# Redesigning a nanobody against aconitate hydratase

The target is aconitate hydratase from Bacillales, possibly a single domain of it: MIALKDRQLVYEFLILDVAIRSLQHDIEHIQKLKFSSLYEQHLGAILNHLQRDITWRKKQLAGSKIRLIKWVKVNGNFSNAILATAGEDVSIRFSTHALKQNSQILIEKRMVPIE

The starting nanobody, numbered sequentially along its chain: QVQLVESGGGMVQPGGSLRLSCAASGFTFSYYSMSWVRRAPGKGPEWVSDIDPPEGDTWYADSVKGRFTISRDNAKNTLYLQMNSLKPEDTALYYCARKDLYGDDFGSHWGQGTQVTVSS

Here is the predicted structure of the unmutated complex.
């Protein structure tokens, strides 16, 4: 069972995890297309920022003995995050669409115009 | 294409040390969390350690904490595992893994492994 004080932190951590993995995938795709290295460098900078955000949350969650074990795809519509806790493992179900939408929002917030 | 090649395994007496290496290629190594995973005879896979990019924050299973040290050299695209105070129960095939979305417990890209045997 996830304590109330940690529930928002767990949610933010999980959405960041999905965002980071999605962005890594996008960068690999762009690298195959051999486009401008400036665009890839921009995405890499966003990735580093997200990594710092998630690392801070991982450290806080480790203090509560909470750690992501894995994601499990249930079907095309749902995925479960499996978390280790001080007690029993916890499974949290997410809509695949909501995961993609919320992770995309996080990435887009960091695509600030270069000035 | 992603390639991970483990090396440095061998036979060692209890209390000894070994250093494992994992050469990575085919991806931007510094963008990814990396893991060591082991599989002992007759057992399923067991997570050993993770290292996160870019600053190299590290995480360990309780069974190896204080004895094993994970590290990375992003300039050389190499992951390391320093294993000290080795015990017979550390005998296993050790794999290097890259953490990907929706992989199994231990990632979707890993090498063929390097054998560590701890015995008298």
């Amino acid at each position: 069972m996830i304590a109330l004080k940690d529930r928002q932190l767990v949610y933010e951590f999980l959405i960041l995890d999905v965002a980071i993995r999605s962005l890594q995938h996008d960068i690999e795709h762009i690298q195959k297309l051999k486009f401008s290295s400036l665009y890839e460098q921009h995405l890499g900078a966003i990735l580093n920022h997200l990594q710092r955000d998630i690392t801070w949350r991982k450290k806080q969650l480790a203090g509560s003995k909470i750690r992501l074990i894995k994601w499990v795809k249930v079907n095309g519509n749902f995925s479960n995050a499996i978390l280790a806790t001080a007690g029993e493992d916890v499974s949290i179900r997410f809509s695949t669409h909501a995961l993609k939408q919320n992770s995309q929002i996080l990435i887009e917030k960091r695509m600030v115009p270069i000035e | 294409q992603v390639q991970l090649v483990e090396s440095g395994g061998g036979m060692v007496q209890p209390g000894g040390s070994l250093r494992l290496s994992c050469a990575a290629s085919g991806f931007t190594f510094s963008y990814y969390s990396m893991s060591w995973v082991r599989r002992a005879p007759g057992k399923g896979p067991e997570w050993v350690s993770d290292i996160d990019p870019p600053e190299g924050d590290t995480w360990y299973a309780d069974s190896v904490k204080g004895r094993f040290t994970i590290s990375r050299d992003n300039a050389k695209n190499t992951l390391y595992l320093q294993m000290n105070s080795l015990k017979p129960e550390d005998t296993a095939l050790y794999y290097c893994a890259r953490k990907d979305l929706y992989g199994d417990d231990f990632g979707s890209h890993w090498g063929q492994g390097t054998q560590v045997t701890v015995s008298s």

Every structure and outcome here comes from comparing computed models of the complex, and none is measured.

Round 1. Next to the starting nanobody, the Tyr102Ser variant is predicted to bind better. In CDR3, Tyr102 rests against the target's Trp71 and Ser79, whereas serine only grazes target Arg21. The binder's Pro54 also gains contact with target Arg52. Giving up aromatic packing is no obvious benefit, but the smaller residue may let the nanobody settle differently. This variant becomes the working design.

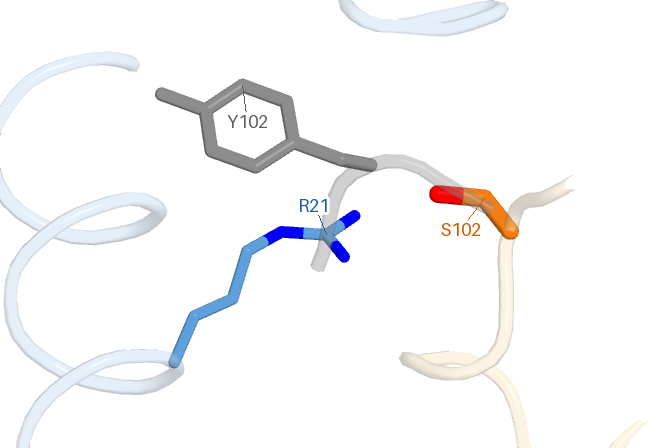
Tyr102Ser near target Arg21, with the old binder laid onto the new pose, the old side chain gray, the new one orange and the target blue. Throughout, dashed lines are the polar contacts of just the one model drawn; a bond that most other predictions lack is treated as absent in the text.

Round 2. Phe27Leu with Tyr32Arg, set against the working design, gives weaker predicted binding. Both lie in CDR1, where position 27 only brushes target Glu28 either way. Tyr32 lies against target Gln24 and hydrogen bonds to Glu28; arginine keeps both partners and makes a salt bridge with Glu28. Elsewhere, binder Asp62 pairs with target Lys65, while Pro54 leaves target Arg52. These contacts do not explain the decline, and the pair is dropped.

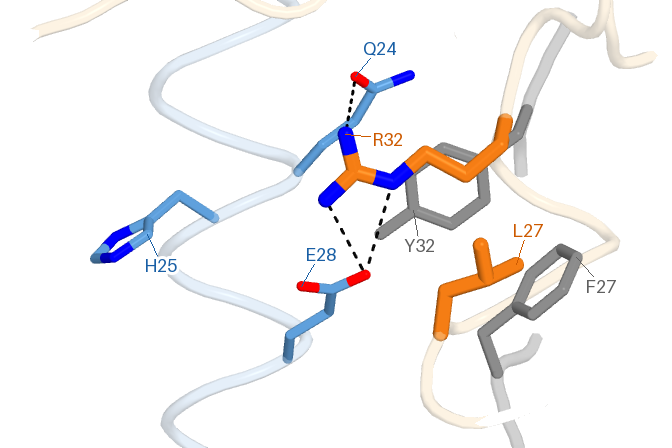
Phe27Leu and Tyr32Arg with target Gln24, His25 and Glu28.

Round 3. Arg98Lys, placed in the working design, seems unfavorable to predicted binding. Either residue at this CDR3 position forms a salt bridge with target Glu28, though the binder's Glu55 loses its packing against target Arg52. Charge alone is apparently not enough, and arginine's longer reach and broader hydrogen bonding group may matter. Arg98 stays.

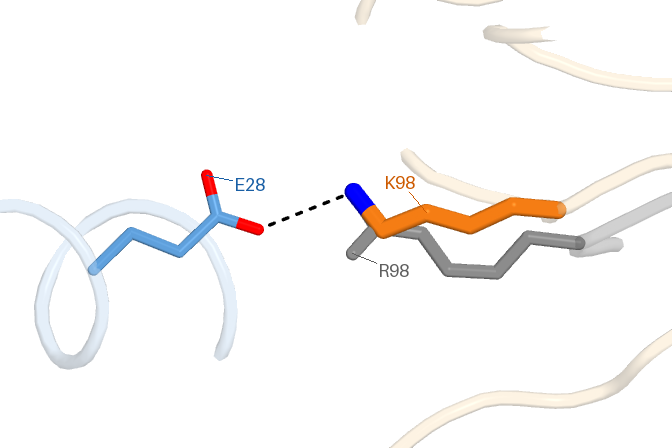
Arg98Lys beside target Glu28.

Round 4. Compared with the working design, the variant carrying Tyr31Ile and Pro54Glu is predicted to bind far worse. Tyr31 in CDR1 covers the target's Ile27, Gly44 and Leu47, and Pro54 in CDR2 sits against target Gln51 and Arg52. The variant cannot be placed reliably, so its contacts are unknown. Losing either the broad ring or the rigid proline could be responsible, and neither substitution is kept.

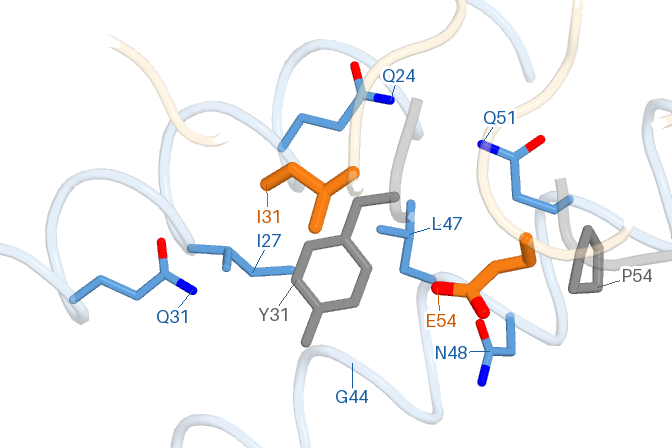
Tyr31Ile and Pro54Glu with target residues including Ile27, Gly44, Leu47 and Gln51.

Round 5. For Tyr32Gln with Asp52Glu, the prediction is much weaker binding than the working design's. Tyr32 meets target Gln24 and Glu28, while Asp52 in CDR2 forms a salt bridge with target Lys58. No trustworthy arrangement emerges for the variant. Glutamate preserves the charge, so its extra length or the missing aromatic ring may be the trouble. Both original residues remain.

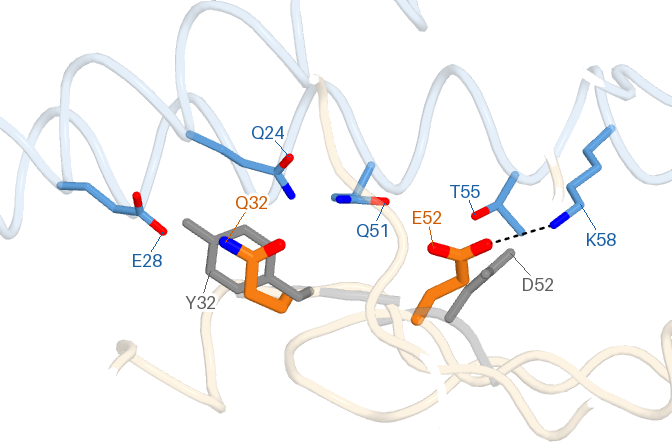
Tyr32Gln and Asp52Glu with target Gln24, Glu28, Gln51, Thr55 and Lys58.

Round 6. It appears that Ser33Arg is highly unfavorable to the working design's modelled binding. Ser33 in CDR1 has no consistent target contact, yet with arginine the whole docking becomes uncertain. A long, positive side chain may crowd the interface or be repelled by the target's basic residues, though no contacts confirm this. Serine is retained.

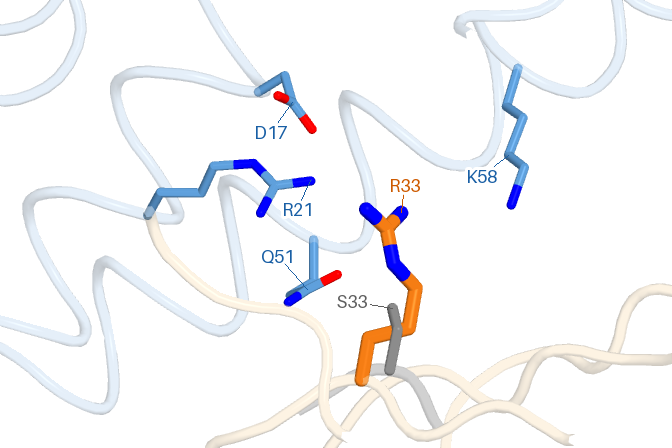
Ser33Arg with target Asp17, Arg21, Gln51 and Lys58.

Round 7. Beside the working design, the Glu55Gly and Leu101Asp variant is expected to bind far worse. In CDR2, glycine gives up Glu55's packing and salt bridge with target Arg52. In CDR3, Asp101 reaches target Arg21, where leucine by now has no steady partner. The binder's Asp52 also loses its bridge to target Lys58. The broken charge pairs plausibly outweigh the new contact, and the variant is set aside.

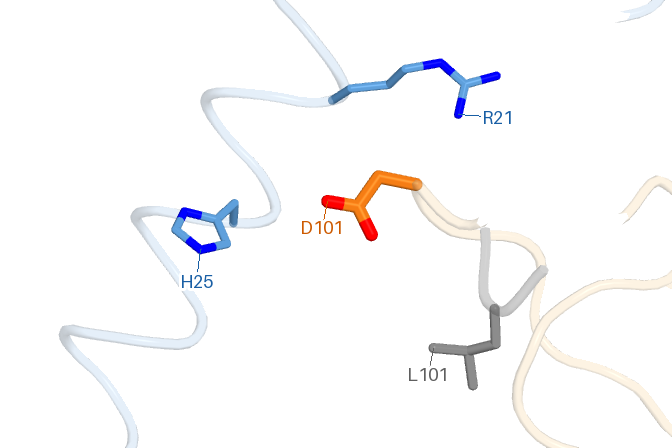
Leu101Asp near target Arg21 and His25, with the old binder laid onto the new pose.

Round 8. Leu101Gly with Ser102Thr, set against the working design, gives stronger predicted binding. Gly101 makes a backbone hydrogen bond to target Gln24. Where serine hardly met the target, Thr102 bonds to its Asp17 through both backbone and side chain, and leans on its Ile54. Glycine's flexibility may let CDR3 bring threonine into place, although their contributions cannot be separated here. Both join the working design.

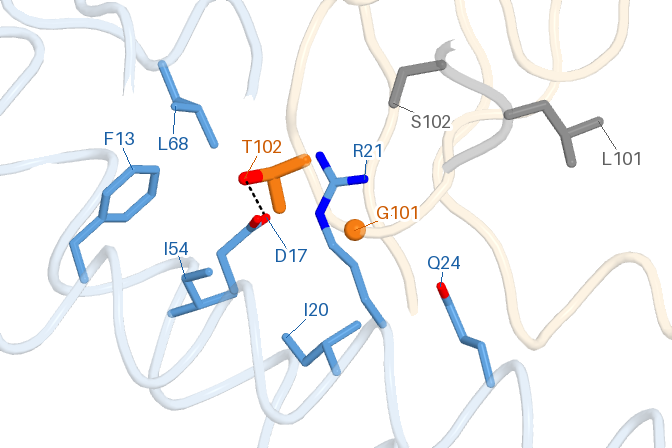
Leu101Gly and Ser102Thr near target Asp17, Arg21, Gln24 and Ile54, with the old binder overlaid on the new pose.

Round 9. Together, Tyr31Val and Asp100Leu seem unfavorable to computed binding. Val31 keeps the backbone hydrogen bond to target Gln24 and the contact with Leu47, but loses the target's Ile27, Gly44 and Glu40. In CDR3, Leu100 keeps a backbone bond to target Arg21 and adds packing there, while Asp105 gains contact with target Lys70. The smaller footprint at position 31 is a plausible cause. Neither substitution goes forward.

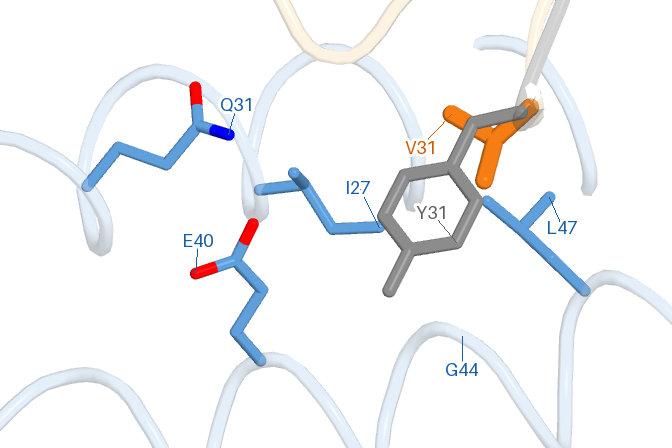
Tyr31Val with target Ile27, Gln31, Glu40, Gly44 and Leu47.

Round 10. Relative to the working design, the Gly101Asp variant is predicted to bind far worse. The backbone hydrogen bond to target Gln24 disappears, and aspartate merely skims target Arg21 despite their opposite charges. In CDR2, Pro54 leaves target Gln51 and Arg52, and Glu55 loses its salt bridge. This lone substitution suggests that the loop depends on glycine's small size or backbone freedom, so Gly101 stays.

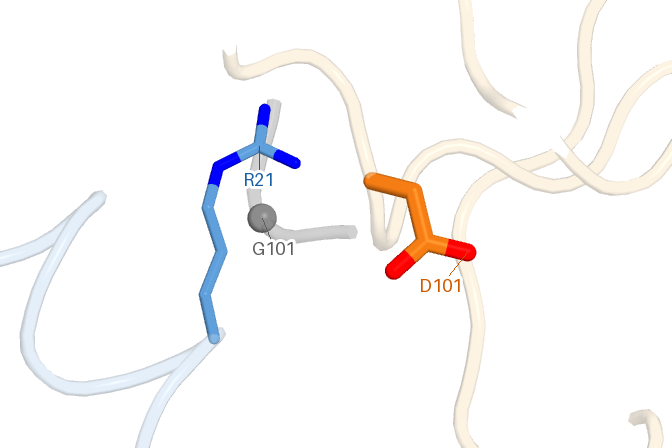
Gly101Asp near target Arg21, with the old binder laid onto the new pose.

Round 11. For Asp50Ser with Gly101Phe, modelled binding falls far below that of the working design. Ser50 in CDR2 loses aspartate's marginal contact with target Lys58. Phe101 lies against target Arg21 instead of bonding to Gln24, Thr102 loses its backbone bond to target Asp17, and Pro54 loses its packing. A side chain at 101 may displace the loop even while making contacts of its own. The pair is discarded.

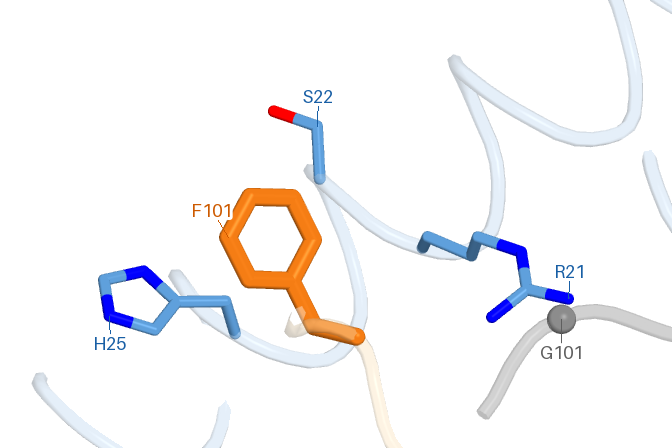
Gly101Phe near target Arg21, Ser22 and His25, with the old binder overlaid on the new pose.

Round 12. Asp57Gly, placed in the working design, seems inconsequential for predicted binding. Asp57 in CDR2 touches target Thr55 and forms a salt bridge with Lys59, and glycine scarcely reaches either. Pro54 loses its packing too, but binder Asp52 gains a hydrogen bond to target Thr55, and Thr102 meets target Lys58. These gains may compensate, or the lost contacts may be worth little. The working design is unchanged.

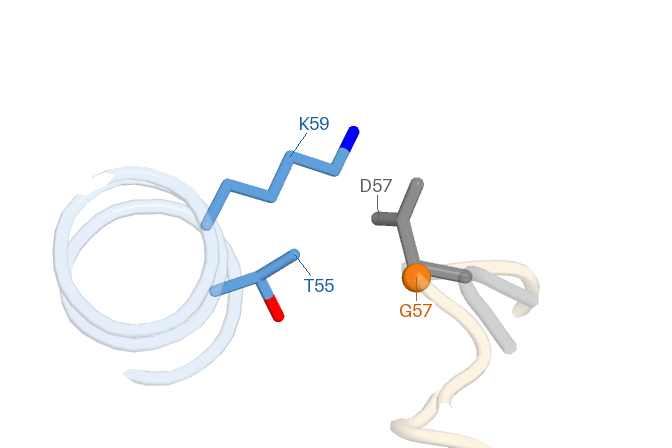
Asp57Gly beside target Thr55 and Lys59.

Round 13. Next to the working design, the Arg98His variant is expected to bind far worse. Histidine, shorter and mostly uncharged, loses the salt bridge to target Glu28 and finds no lasting replacement. The binder's Pro54 and Glu55 also lose contacts with target Arg52, although Asp52 gains a bond to target Thr55. Taken with the lysine result, this suggests that both charge and shape count, and Arg98 is kept.

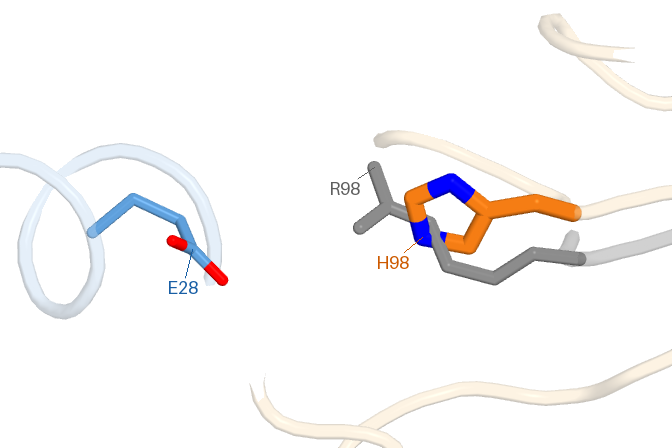
Arg98His beside target Glu28.

Round 14. Asp50Thr with Gly101Leu, compared with the working design, gives much weaker predicted binding. Thr50 lacks aspartate's faint contact with target Lys58. Leu101 trades the bond to target Gln24 for packing against Arg21 and His25, and Thr102 loses its hydrogen bonds to target Asp17. Added packing between binder Tyr32 and target Glu28 apparently cannot offset a disturbed CDR3. Both substitutions are dropped.

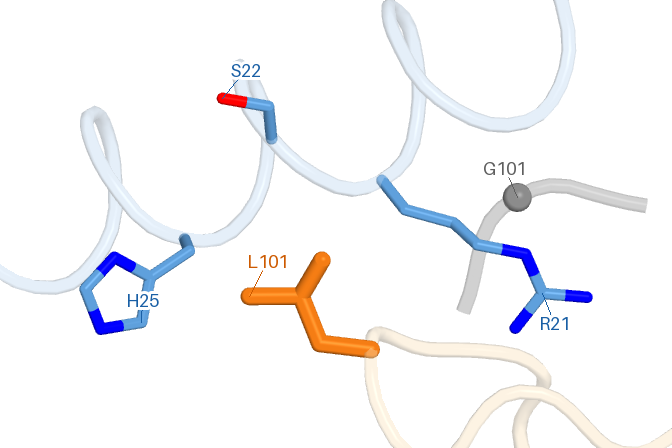
Gly101Leu near target Arg21, Ser22 and His25, with the old binder laid onto the new pose.

Round 15. It seems that Tyr31Asp with Gly101Asp is strongly unfavorable to modelled binding. The variant finds no dependable position on the target. It puts a charge where tyrosine covered the target's nonpolar Ile27 and Leu47, and removes the glycine that bonded to target Gln24. Since Gly101Asp is very damaging alone, the share due to Tyr31Asp is unclear. Neither is adopted.

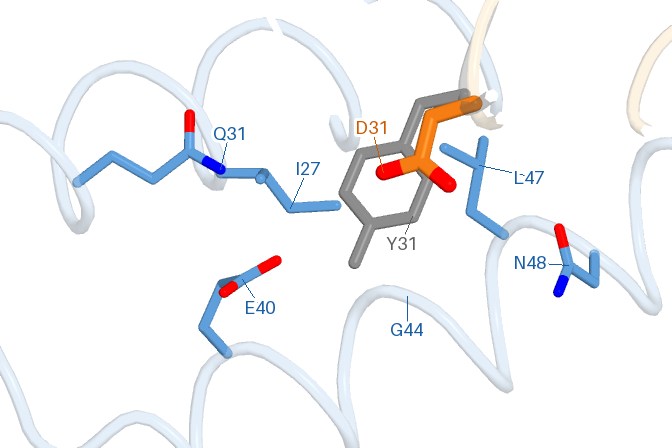
Tyr31Asp near target Ile27, Glu40, Gly44 and Leu47, with the variant laid onto the earlier design's pose.

Round 16. Against the working design, the Gly101Met and Gly103Ser variant is predicted to bind worse. Met101 exchanges the bond to target Gln24 for contact with Arg21 and Trp71. Ser103, also in CDR3, meets target Trp71, where glycine lightly touched Asp17, Arg21, Leu68 and Ile69. The binder's Thr102 again loses its backbone bond to target Asp17, suggesting that the loop has shifted. Both glycines remain.

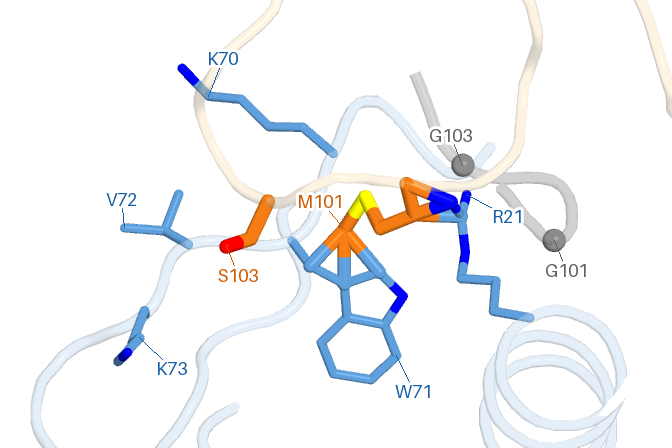
Gly101Met and Gly103Ser near target Arg21, Lys70 and Trp71, with the old binder overlaid on the new pose.

Round 17. For Asp57Trp with Thr102Gln, the prediction is better binding than the working design's. Trp57 gives up the salt bridge to target Lys59 but still lies against Thr55 and Lys59. Gln102 keeps the backbone bond to target Asp17 and the contact with Ile54, without threonine's side-chain bond. The contacts alone do not explain the gain, though tryptophan may cover more of the lysine's hydrocarbon stem. Both substitutions enter the working design, with neither credited alone.

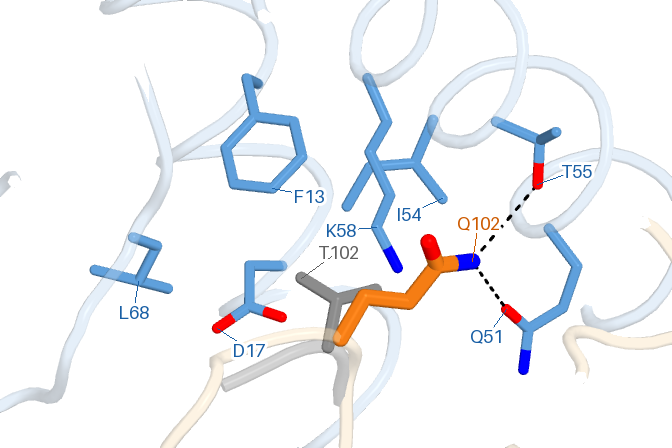
Thr102Gln with target residues including Phe13, Asp17, Ile54 and Lys58.

Round 18. Tyr31Asn, placed in the working design, appears unfavorable to predicted binding. Asparagine preserves the backbone hydrogen bonds to target Gln24 and Gln51 and still touches Leu47, but no longer reaches Ile27 or Gly44. As the only substitution in the variant, it gives the clearest sign that the ring's coverage of this patch matters. Tyr31 stays.

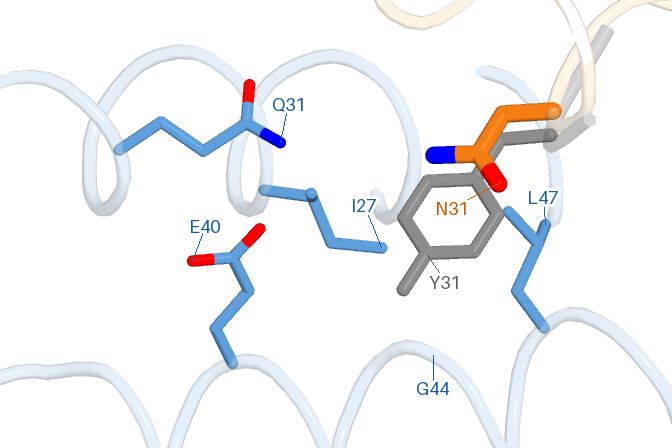
Tyr31Asn with target Ile27, Gln31, Glu40, Gly44 and Leu47.

The best design overall comes from round 17 and is predicted to bind far better than the starting nanobody. Its net substitutions are Asp57Trp, Leu101Gly and Tyr102Gln.

Its sequence is: QVQLVESGGGMVQPGGSLRLSCAASGFTFSYYSMSWVRRAPGKGPEWVSDIDPPEGWTWYADSVKGRFTISRDNAKNTLYLQMNSLKPEDTALYYCARKDGQGDDFGSHWGQGTQVTVSS

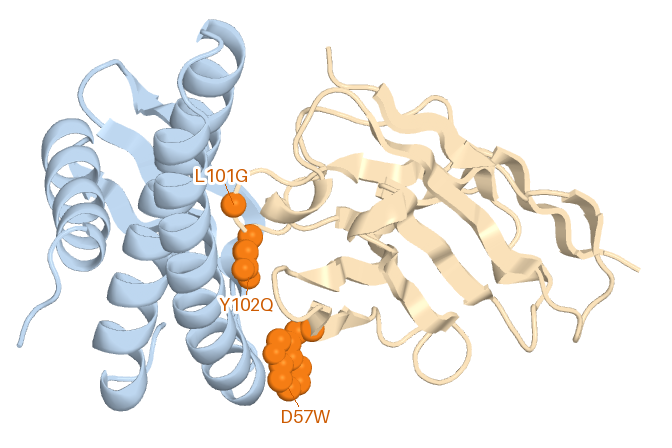
The final complex, with the target pale blue, the binder pale orange and the side chains that differ from the start as orange spheres.

Against this largely helical site, the predictions favor aromatic packing supported by well-placed charges. In CDR1, that means Tyr31 over the target's Ile27, Gly44 and Leu47, Tyr32 against its Gln24 and Glu28, and a small serine at 33. In CDR2, acidic residues answer the target's basic ones: Asp50 and Asp52 pair with target Lys58, and Glu55 with target Arg52. The binder's Trp57 and Trp59 lie across target Thr55, Lys58 and Lys59, and position 57 does not appear to need a charge.

In CDR3, the predictions favor arginine at 98 facing target Glu28, and glycine at 101. At 102 they favor a polar residue such as threonine or glutamine, which touches target Ile54 while its backbone bonds to Asp17.

They argue against shrinking Tyr31, putting arginine at 33, replacing Arg98 even with lysine, or adding a side chain at 101. Changes at 32, 50, 52, 54 and 55 also call for caution, although each was tried only alongside another substitution. New contacts with the target's Arg21 or Trp71 are a poor trade in these models when they cost CDR3 its backbone bond to target Asp17.